The target is DEO39_01935, a UPF0102 family protein from a Clostridiales bacterium. The site spans a helical face bearing aromatic and basic side chains, the neighboring strands, and the loops beside them. The binder is a helical miniprotein of 66 residues. All structures and binding effects described here come from computation, and none has been observed experimentally.

Target sequence: MTRNQDIGKHSEEYVAQYLERRGARILARNYSVHNVGEIDIICVYKEKILVIEVKSRDFRTRYGTPEESVTKSKQQKIMRTMLDYCRENDIRLECVSYYVAGVIHDEAGRILNVQFTSFI

Starting binder sequence: MDVSEAIEILKEFIENERTSPFGDPEILAQAEELLRLLKSGRREEAEEILDEMGPDIAEFKESFLD

At the outset, the binder's first helix lies along target L112, N113 and Q115. The loop after it places F22 among target Y18, L19, R22, Y45, L50 and F116, while the fourth helix brings acidic side chains to target H10, R21, R22 and R110. Each step makes one or more substitutions in the incumbent, the best design up to that point, and is judged against it.

Step 1 combines E17D, P55A and S63R. In the first helix, E17 forms a salt bridge with target R22; in the fourth, P55 rests against target R21 and S63 hydrogen-bonds to target D106. Our model estimates that the combination greatly diminishes binding, and the incumbent stays. The variant cannot be placed reliably on the target. Aspartate may be too short for the salt bridge, or the new arginine may sit poorly near target R110, but neither is tested separately.

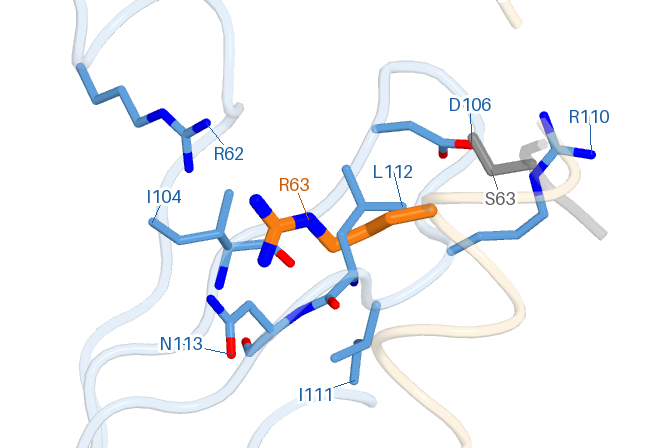
S63R, overlaid on the incumbent's pose near target D106 and R110, with the old side chain gray, the new one orange and target residues blue. Only one of the repeated predictions is pictured each time, with dashes for its possible hydrogen bonds; the text follows the consensus of the predictions, so the two can differ.

Step 2 makes P55A alone, replacing the proline beside target R21. Against the target, this makes for a better predicted binder, which becomes the incumbent. Alanine keeps the R21 contact, while binder N16 loses its hydrogen bond to target Q115, so the contacts do not explain the gain. The result does suggest that the trouble in step 1 lies with E17D, S63R or both.

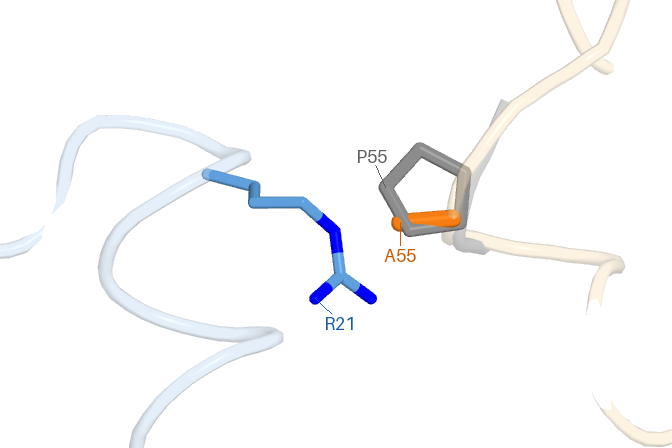
P55A beside target R21.

Step 3 introduces I9V, E12K and F22L. In the first helix, I9 leans on target F59 and L112, and E12 only grazes target N113; the loop residue F22 occupies the largely hydrophobic pocket around target L19, L50 and F116. Incorporating the three is expected to reduce affinity sharply, and they are dropped. No dependable binding geometry emerges. Shrinking two hydrophobic side chains while reversing a charge could cost much of the fit, though the blame cannot be divided.

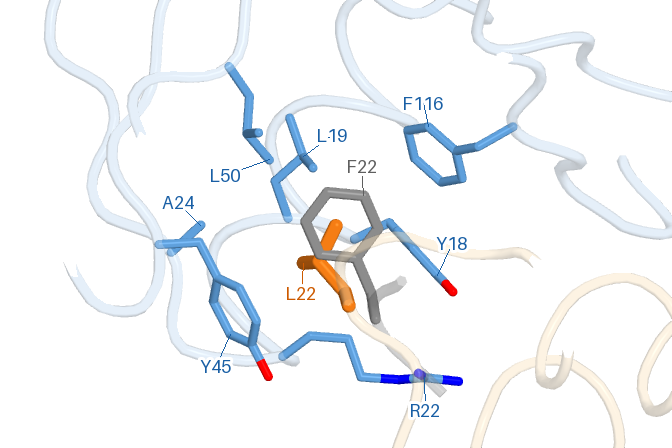
F22L among target Y18, L19, R22, Y45, L50 and F116.

Step 4 makes E5V, E59L and D66Q. Binder E5, in the first helix, contacts target F59 and pairs with target R60. Binder E59, in the fourth, hydrogen-bonds to target H10 and the I111 backbone and touches Y14 and R110, while the terminal D66 forms a salt bridge with target R110. Our calculations indicate that the set strongly disfavors complex formation, so it is discarded. V5 hardly reaches target F59, L59 retains only target I111, and Q66 has no lasting partner. Binder S63 also loses its bond to target D106. Removing these carboxylates probably strips away polar interactions that the replacements cannot supply.

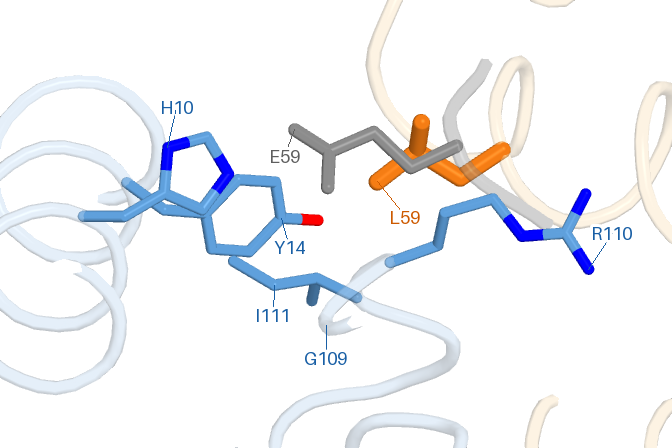
E59L near target H10, Y14, R110 and I111.

Step 5 is E12M, at a first-helix position that only brushes target N113. The model estimates much weaker binding, and the incumbent holds. M12 reaches target F59 and I104, and its backbone hydrogen-bonds to target Q115. Elsewhere, binder N16 gains hydrogen bonds, but binder M1, P21 and F22 lose contact with target L112, F116 and Y18, respectively. In this sequence, the new interactions may come at the price of shifting the rest of the interface.

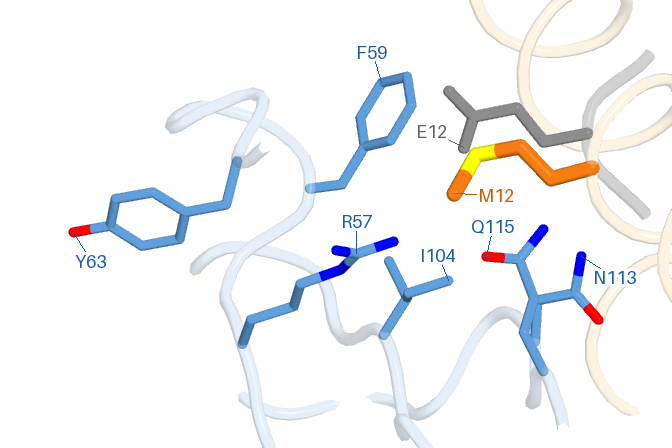
E12M near target F59, Y63, I104, N113 and Q115.

Step 6 is D2K, at an N-terminal residue with no persistent target contact. It makes for a far worse predicted binder and is not kept. K2 finds no partner either, yet binder M1 leaves target L112, and binder D56 and E59 lose their contacts with target Y14. Reversing the charge could disturb the start of the first helix or weaken attraction to a basic site, but no direct contact accounts for the loss.

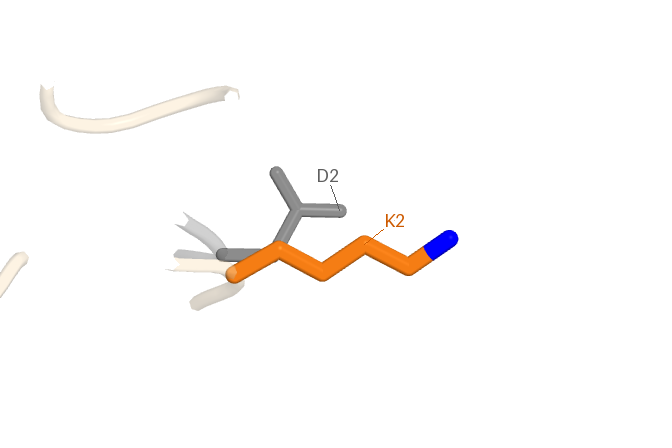
D2K, with no target residue close enough to be drawn.

Step 7 combines N16E, P21I and D66A. N16, in the first helix, lies against target V114 and Q115, the loop residue P21 touches target Y99 and F116, and D66 pairs with target R110. Incorporating these is predicted to boost affinity, and all three enter the incumbent. E16 stays against target Q115 and hydrogen-bonds to the backbone of target F116. I21 keeps target Y99 and gains a backbone hydrogen bond to target Y45, while A66 scarcely meets R110. In the fourth helix, binder A58 now contacts target Y14 and I111, although binder D56 loses its bridge to target R22. The new hydrogen bonds plausibly help, but credit belongs to the group. The terminal salt bridge appears dispensable here.

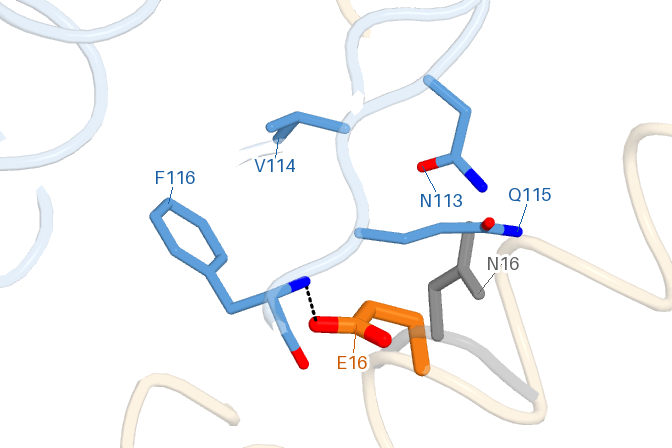
N16E beside target N113, V114, Q115 and F116.

Step 8 is E47I, in the third helix and out of regular contact with the target. The calculations indicate that it strongly disfavors complex formation, and the incumbent remains. I47 is equally uninvolved, and no other contact changes, so the interface offers no explanation.

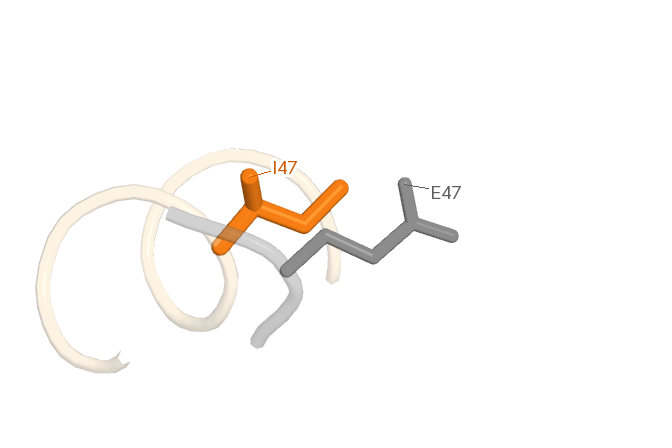
E47I, with no target residue near enough to appear.

Step 9 is K39Q, at a second-helix position with no stable target partner. Our model estimates that it diminishes binding, so it is set aside. Q39 also stays clear of the target, but binder A58 loses target I111 and L112, and binder E59 loses a backbone hydrogen bond with target I111. An indirect effect on the seating of the fourth helix is possible.

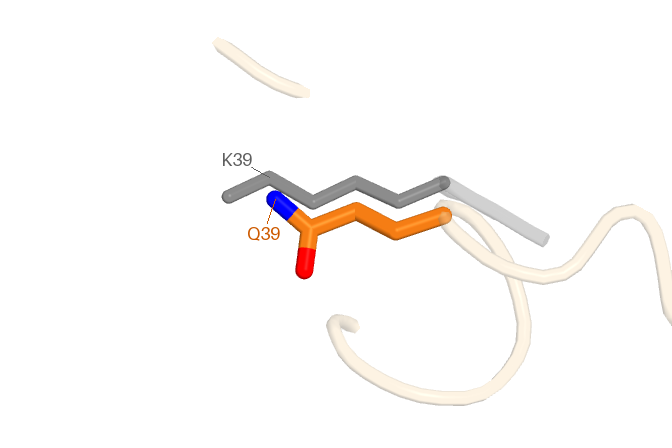
K39Q, with no target residue within drawing range.

Step 10 makes E16N, S40A and D56Y. E16 touches target Q115 and bonds to the target F116 backbone, S40 in the second helix has no regular partner, and D56 in the fourth forms a salt bridge with target R21. Together they make for a worse predicted binder, leaving the incumbent in place. N16 keeps only the Q115 contact, A40 remains uninvolved, and Y56 lies against R21 without the charge to pair with it. Losing two acidic side chains and their polar interactions is a likely cause.

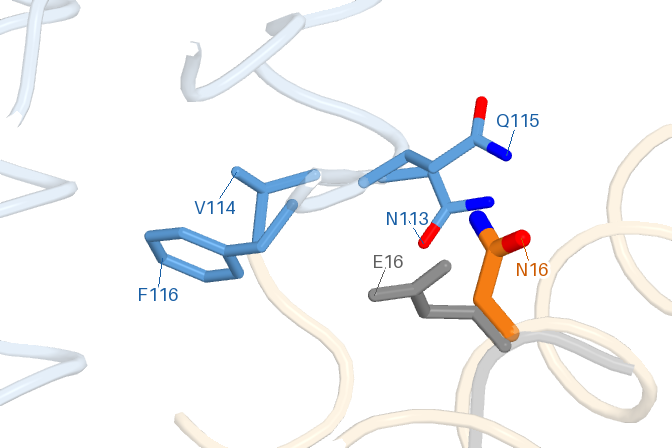
E16N alongside target N113, V114, Q115 and F116.

Step 11 introduces I27L and A31G in the second helix and A46V in the third. I27 just brushes target R22, and neither alanine engages the target. Incorporating them is expected to reduce affinity severely, and none is retained. The model finds no trustworthy placement for this variant. Glycine tends to destabilize helices, so A31G may undermine the fold that supports the interface.

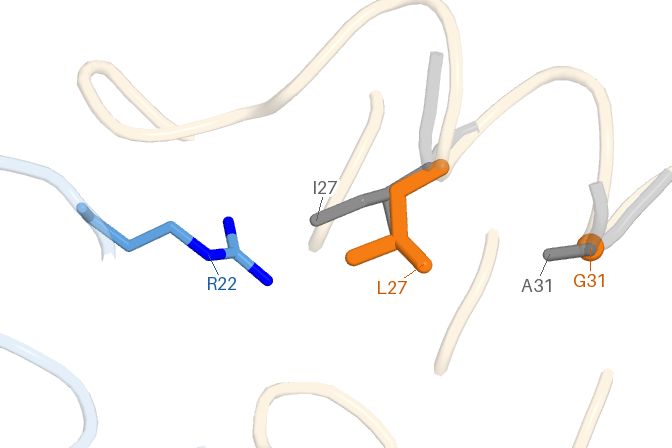
I27L and A31G, superimposed on the incumbent's pose, with target R22.

Step 12 combines E12M, E47I and I57M. In this incumbent, E12 forms a salt bridge with target R62, E47 has no target partner, and I57 in the fourth helix lightly touches target L112. Our calculations indicate that the combination favors complex formation, and it becomes the incumbent. M12 trades the salt bridge for hydrophobic contact with target I104, while I47 and M57 make no lasting target contact. Binder I21 settles against target Y45, binder I27 meets target R22, and binder D56 regains its bridge to R22, although binder A58 loses target Y14 and I111.

E12M and E47I are each predicted to be very harmful alone, E12M in an earlier sequence. Their effects thus seem to depend on context. I57M may adjust how the helices fit together, but it is never isolated.

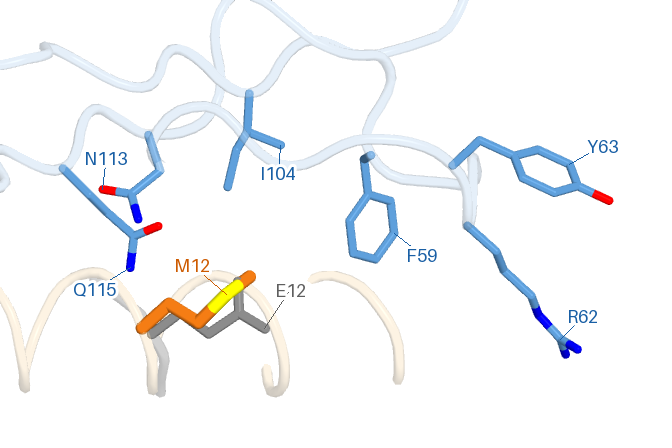
E12M near target F59, R62, Y63, I104, N113 and Q115.

Step 13 makes I27L, S40A and A46V. I27 now rests against target R22, while S40 and A46 lie outside the interface. The model estimates essentially unchanged binding, and the incumbent stands. L27 makes only glancing contact with R22, A40 and V46 stay uninvolved, and binder F13 loses target N113. Tolerance of I27L and A46V here points toward A31G as the problem in step 11, though the surrounding sequence differs.

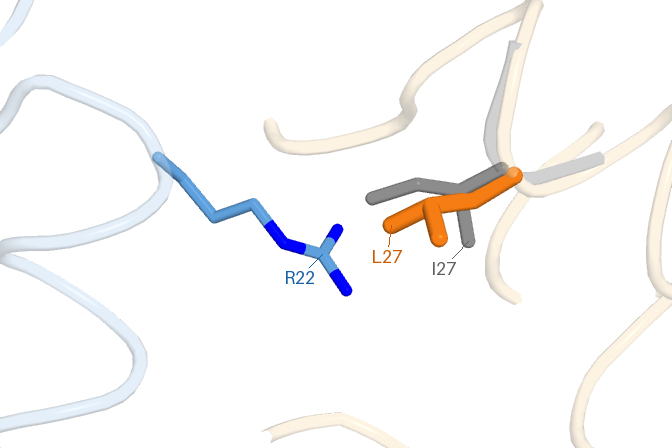
I27L beside target R22.

Step 14 introduces F22Y, E59Y and E62S. F22 sits in its hydrophobic pocket, E59 bonds to target H10 and the I111 backbone, and E62, also in the fourth helix, skims target R110. The result is a much worse predicted binder and is rejected. Its position on the target is too uncertain to assign contacts. A hydroxyl may be unwelcome among target L19, L50 and F116, and a bulky ring may not reproduce the hydrogen bonds of binder E59; either could contribute.

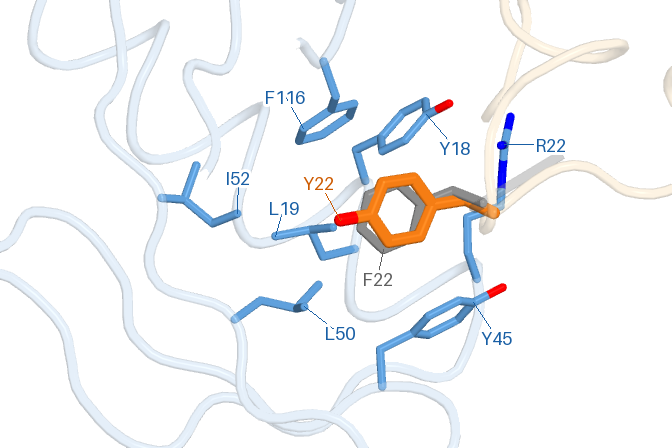
F22Y among target Y18, L19, R22, Y45, L50, I52 and F116.

Step 15 makes E5R, E62D and A66S. E5 touches target F59 and pairs with target R60, while E62 and A66 sit at the fringe of target R110. Incorporating these is expected to leave affinity about the same, so the incumbent is kept. R5 preserves the F59 contact and pairs with target E107 instead. D62 and S66 remain marginal, and binder F13 loses target N113. Position 5 seems to accept either charge because the target offers a partner for each.

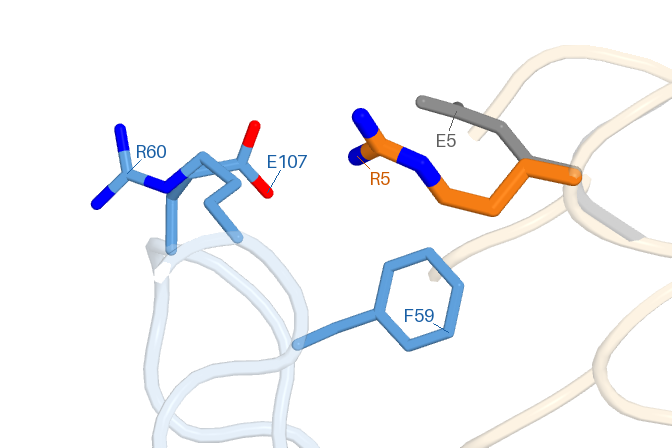
E5R near target F59, R60 and E107.

Step 16 places I9Q, F13Y and E17L in the first helix. I9 contacts target F59 and L112, F13 lies against target N113, and E17 pairs with target R22. The calculations indicate that the set heavily disfavors complex formation, and it is dropped. No reliable arrangement of the complex is found. The substitutions add polarity to hydrophobic contacts and remove the charge from a salt bridge, a plausible mismatch on both fronts.

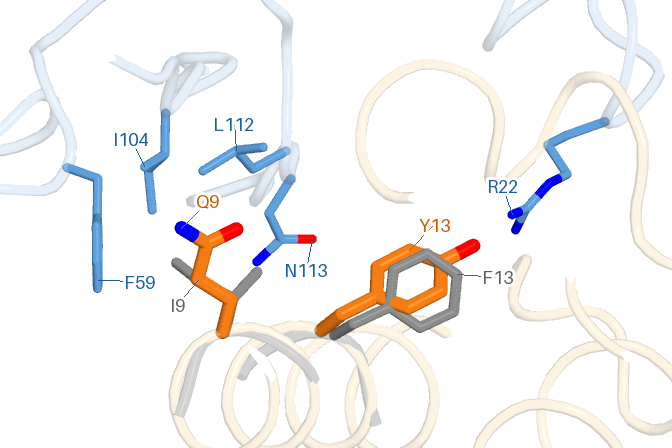
I9Q and F13Y, overlaid on the incumbent's pose near target R22, F59, I104, L112 and N113.

Step 17 combines E8F, F22L and E59A. E8, in the first helix, grazes target F59, F22 occupies the pocket, and binder E59 holds target H10 and the I111 backbone. Our model estimates a large loss of binding, and the incumbent is unchanged. F8 gains no firmer grip on target F59. L22 keeps most of the pocket contacts and touches target Y18, but no longer reaches target L50. A59 forms no hydrogen bonds and only skirts target R110, I111 and L112. A less completely filled pocket and the missing glutamate are both plausible causes.

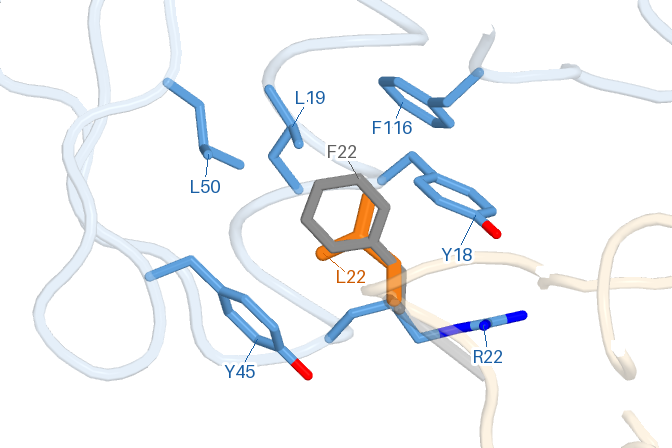
F22L surrounded by target Y18, L19, R22, Y45, L50 and F116.

Step 18 makes E16N, along with E26K and I27D in the second helix. E16 engages target Q115 and the F116 backbone, E26 has no consistent partner, and I27 rests against target R22. They make for a worse predicted binder and are not adopted. N16 hydrogen-bonds to target Y18 and the V114 and F116 backbones, D27 pairs with target R22, and K26 stays free. Meanwhile, binder F13, F22 and E59 lose side-chain contact with target N113, R22 and Y14, respectively. The added polar bonds may not repay that lost packing. Because N16 can also reach the F116 backbone, that bond alone cannot explain why both variants carrying E16N fall short.

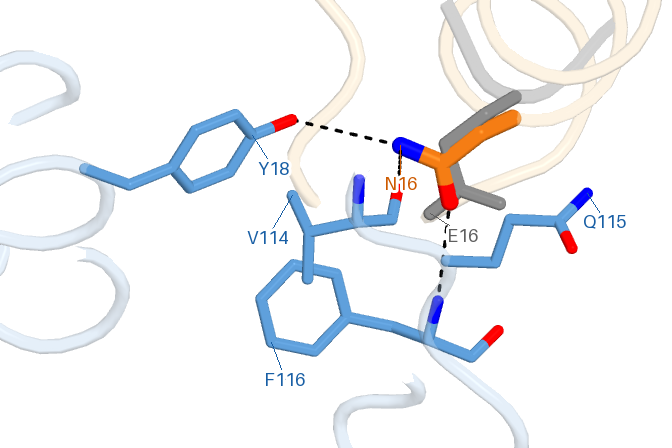
E16N near target Y18, V114, Q115 and F116.

The best design overall is the incumbent from step 12, carrying E12M, N16E, P21I, E47I, P55A, I57M and D66A. It is predicted to bind far better than the starting design, with a confidently modelled interface.

Final binder sequence: MDVSEAIEILKMFIEEERTSIFGDPEILAQAEELLRLLKSGRREEAIEILDEMGADMAEFKESFLA

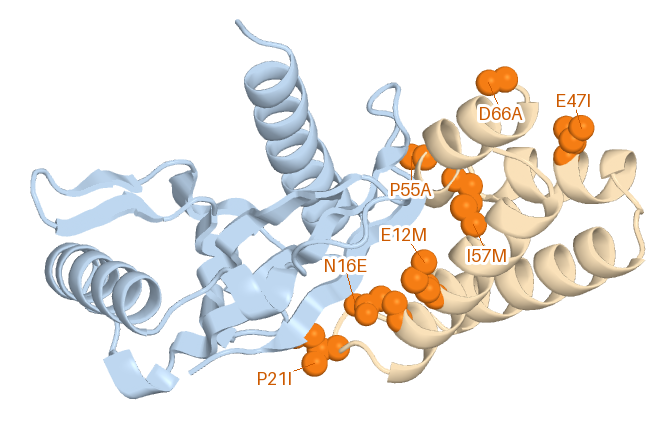
The whole final complex, with the target pale blue, the binder pale orange and side chains that differ from the start as orange spheres.

For this target, the predictions favor phenylalanine at binder position 22, in the pocket formed by target L19, R22, Y45, L50 and F116, and glutamate at position 59, bonding to target H10 and the I111 backbone. Every variant replacing either is predicted to be far worse, although each carries other substitutions too. With the same caveat, they favor acidic residues at 17 and 56 facing target R22 and R21, glutamate at 16 beside target Q115 and F116, and serine at 63 near target D106. Hydrophobic I9 and F13 hold the first helix against target F59, L112 and N113. I21 suits target Y45 and Y99, and M12 suits target I104, though only in the right surrounding sequence. Alanine at 55 is the one gain traced to a single substitution.

Binder positions 5, 62 and 66 appear more permissive. The predictions argue against stripping the central acidic side chains, shrinking or adding polarity to the hydrophobic contacts, and probably against glycine within the second helix. They also argue against treating positions outside the interface as free to change, since D2K, K39Q and E47I each lower predicted binding when made alone.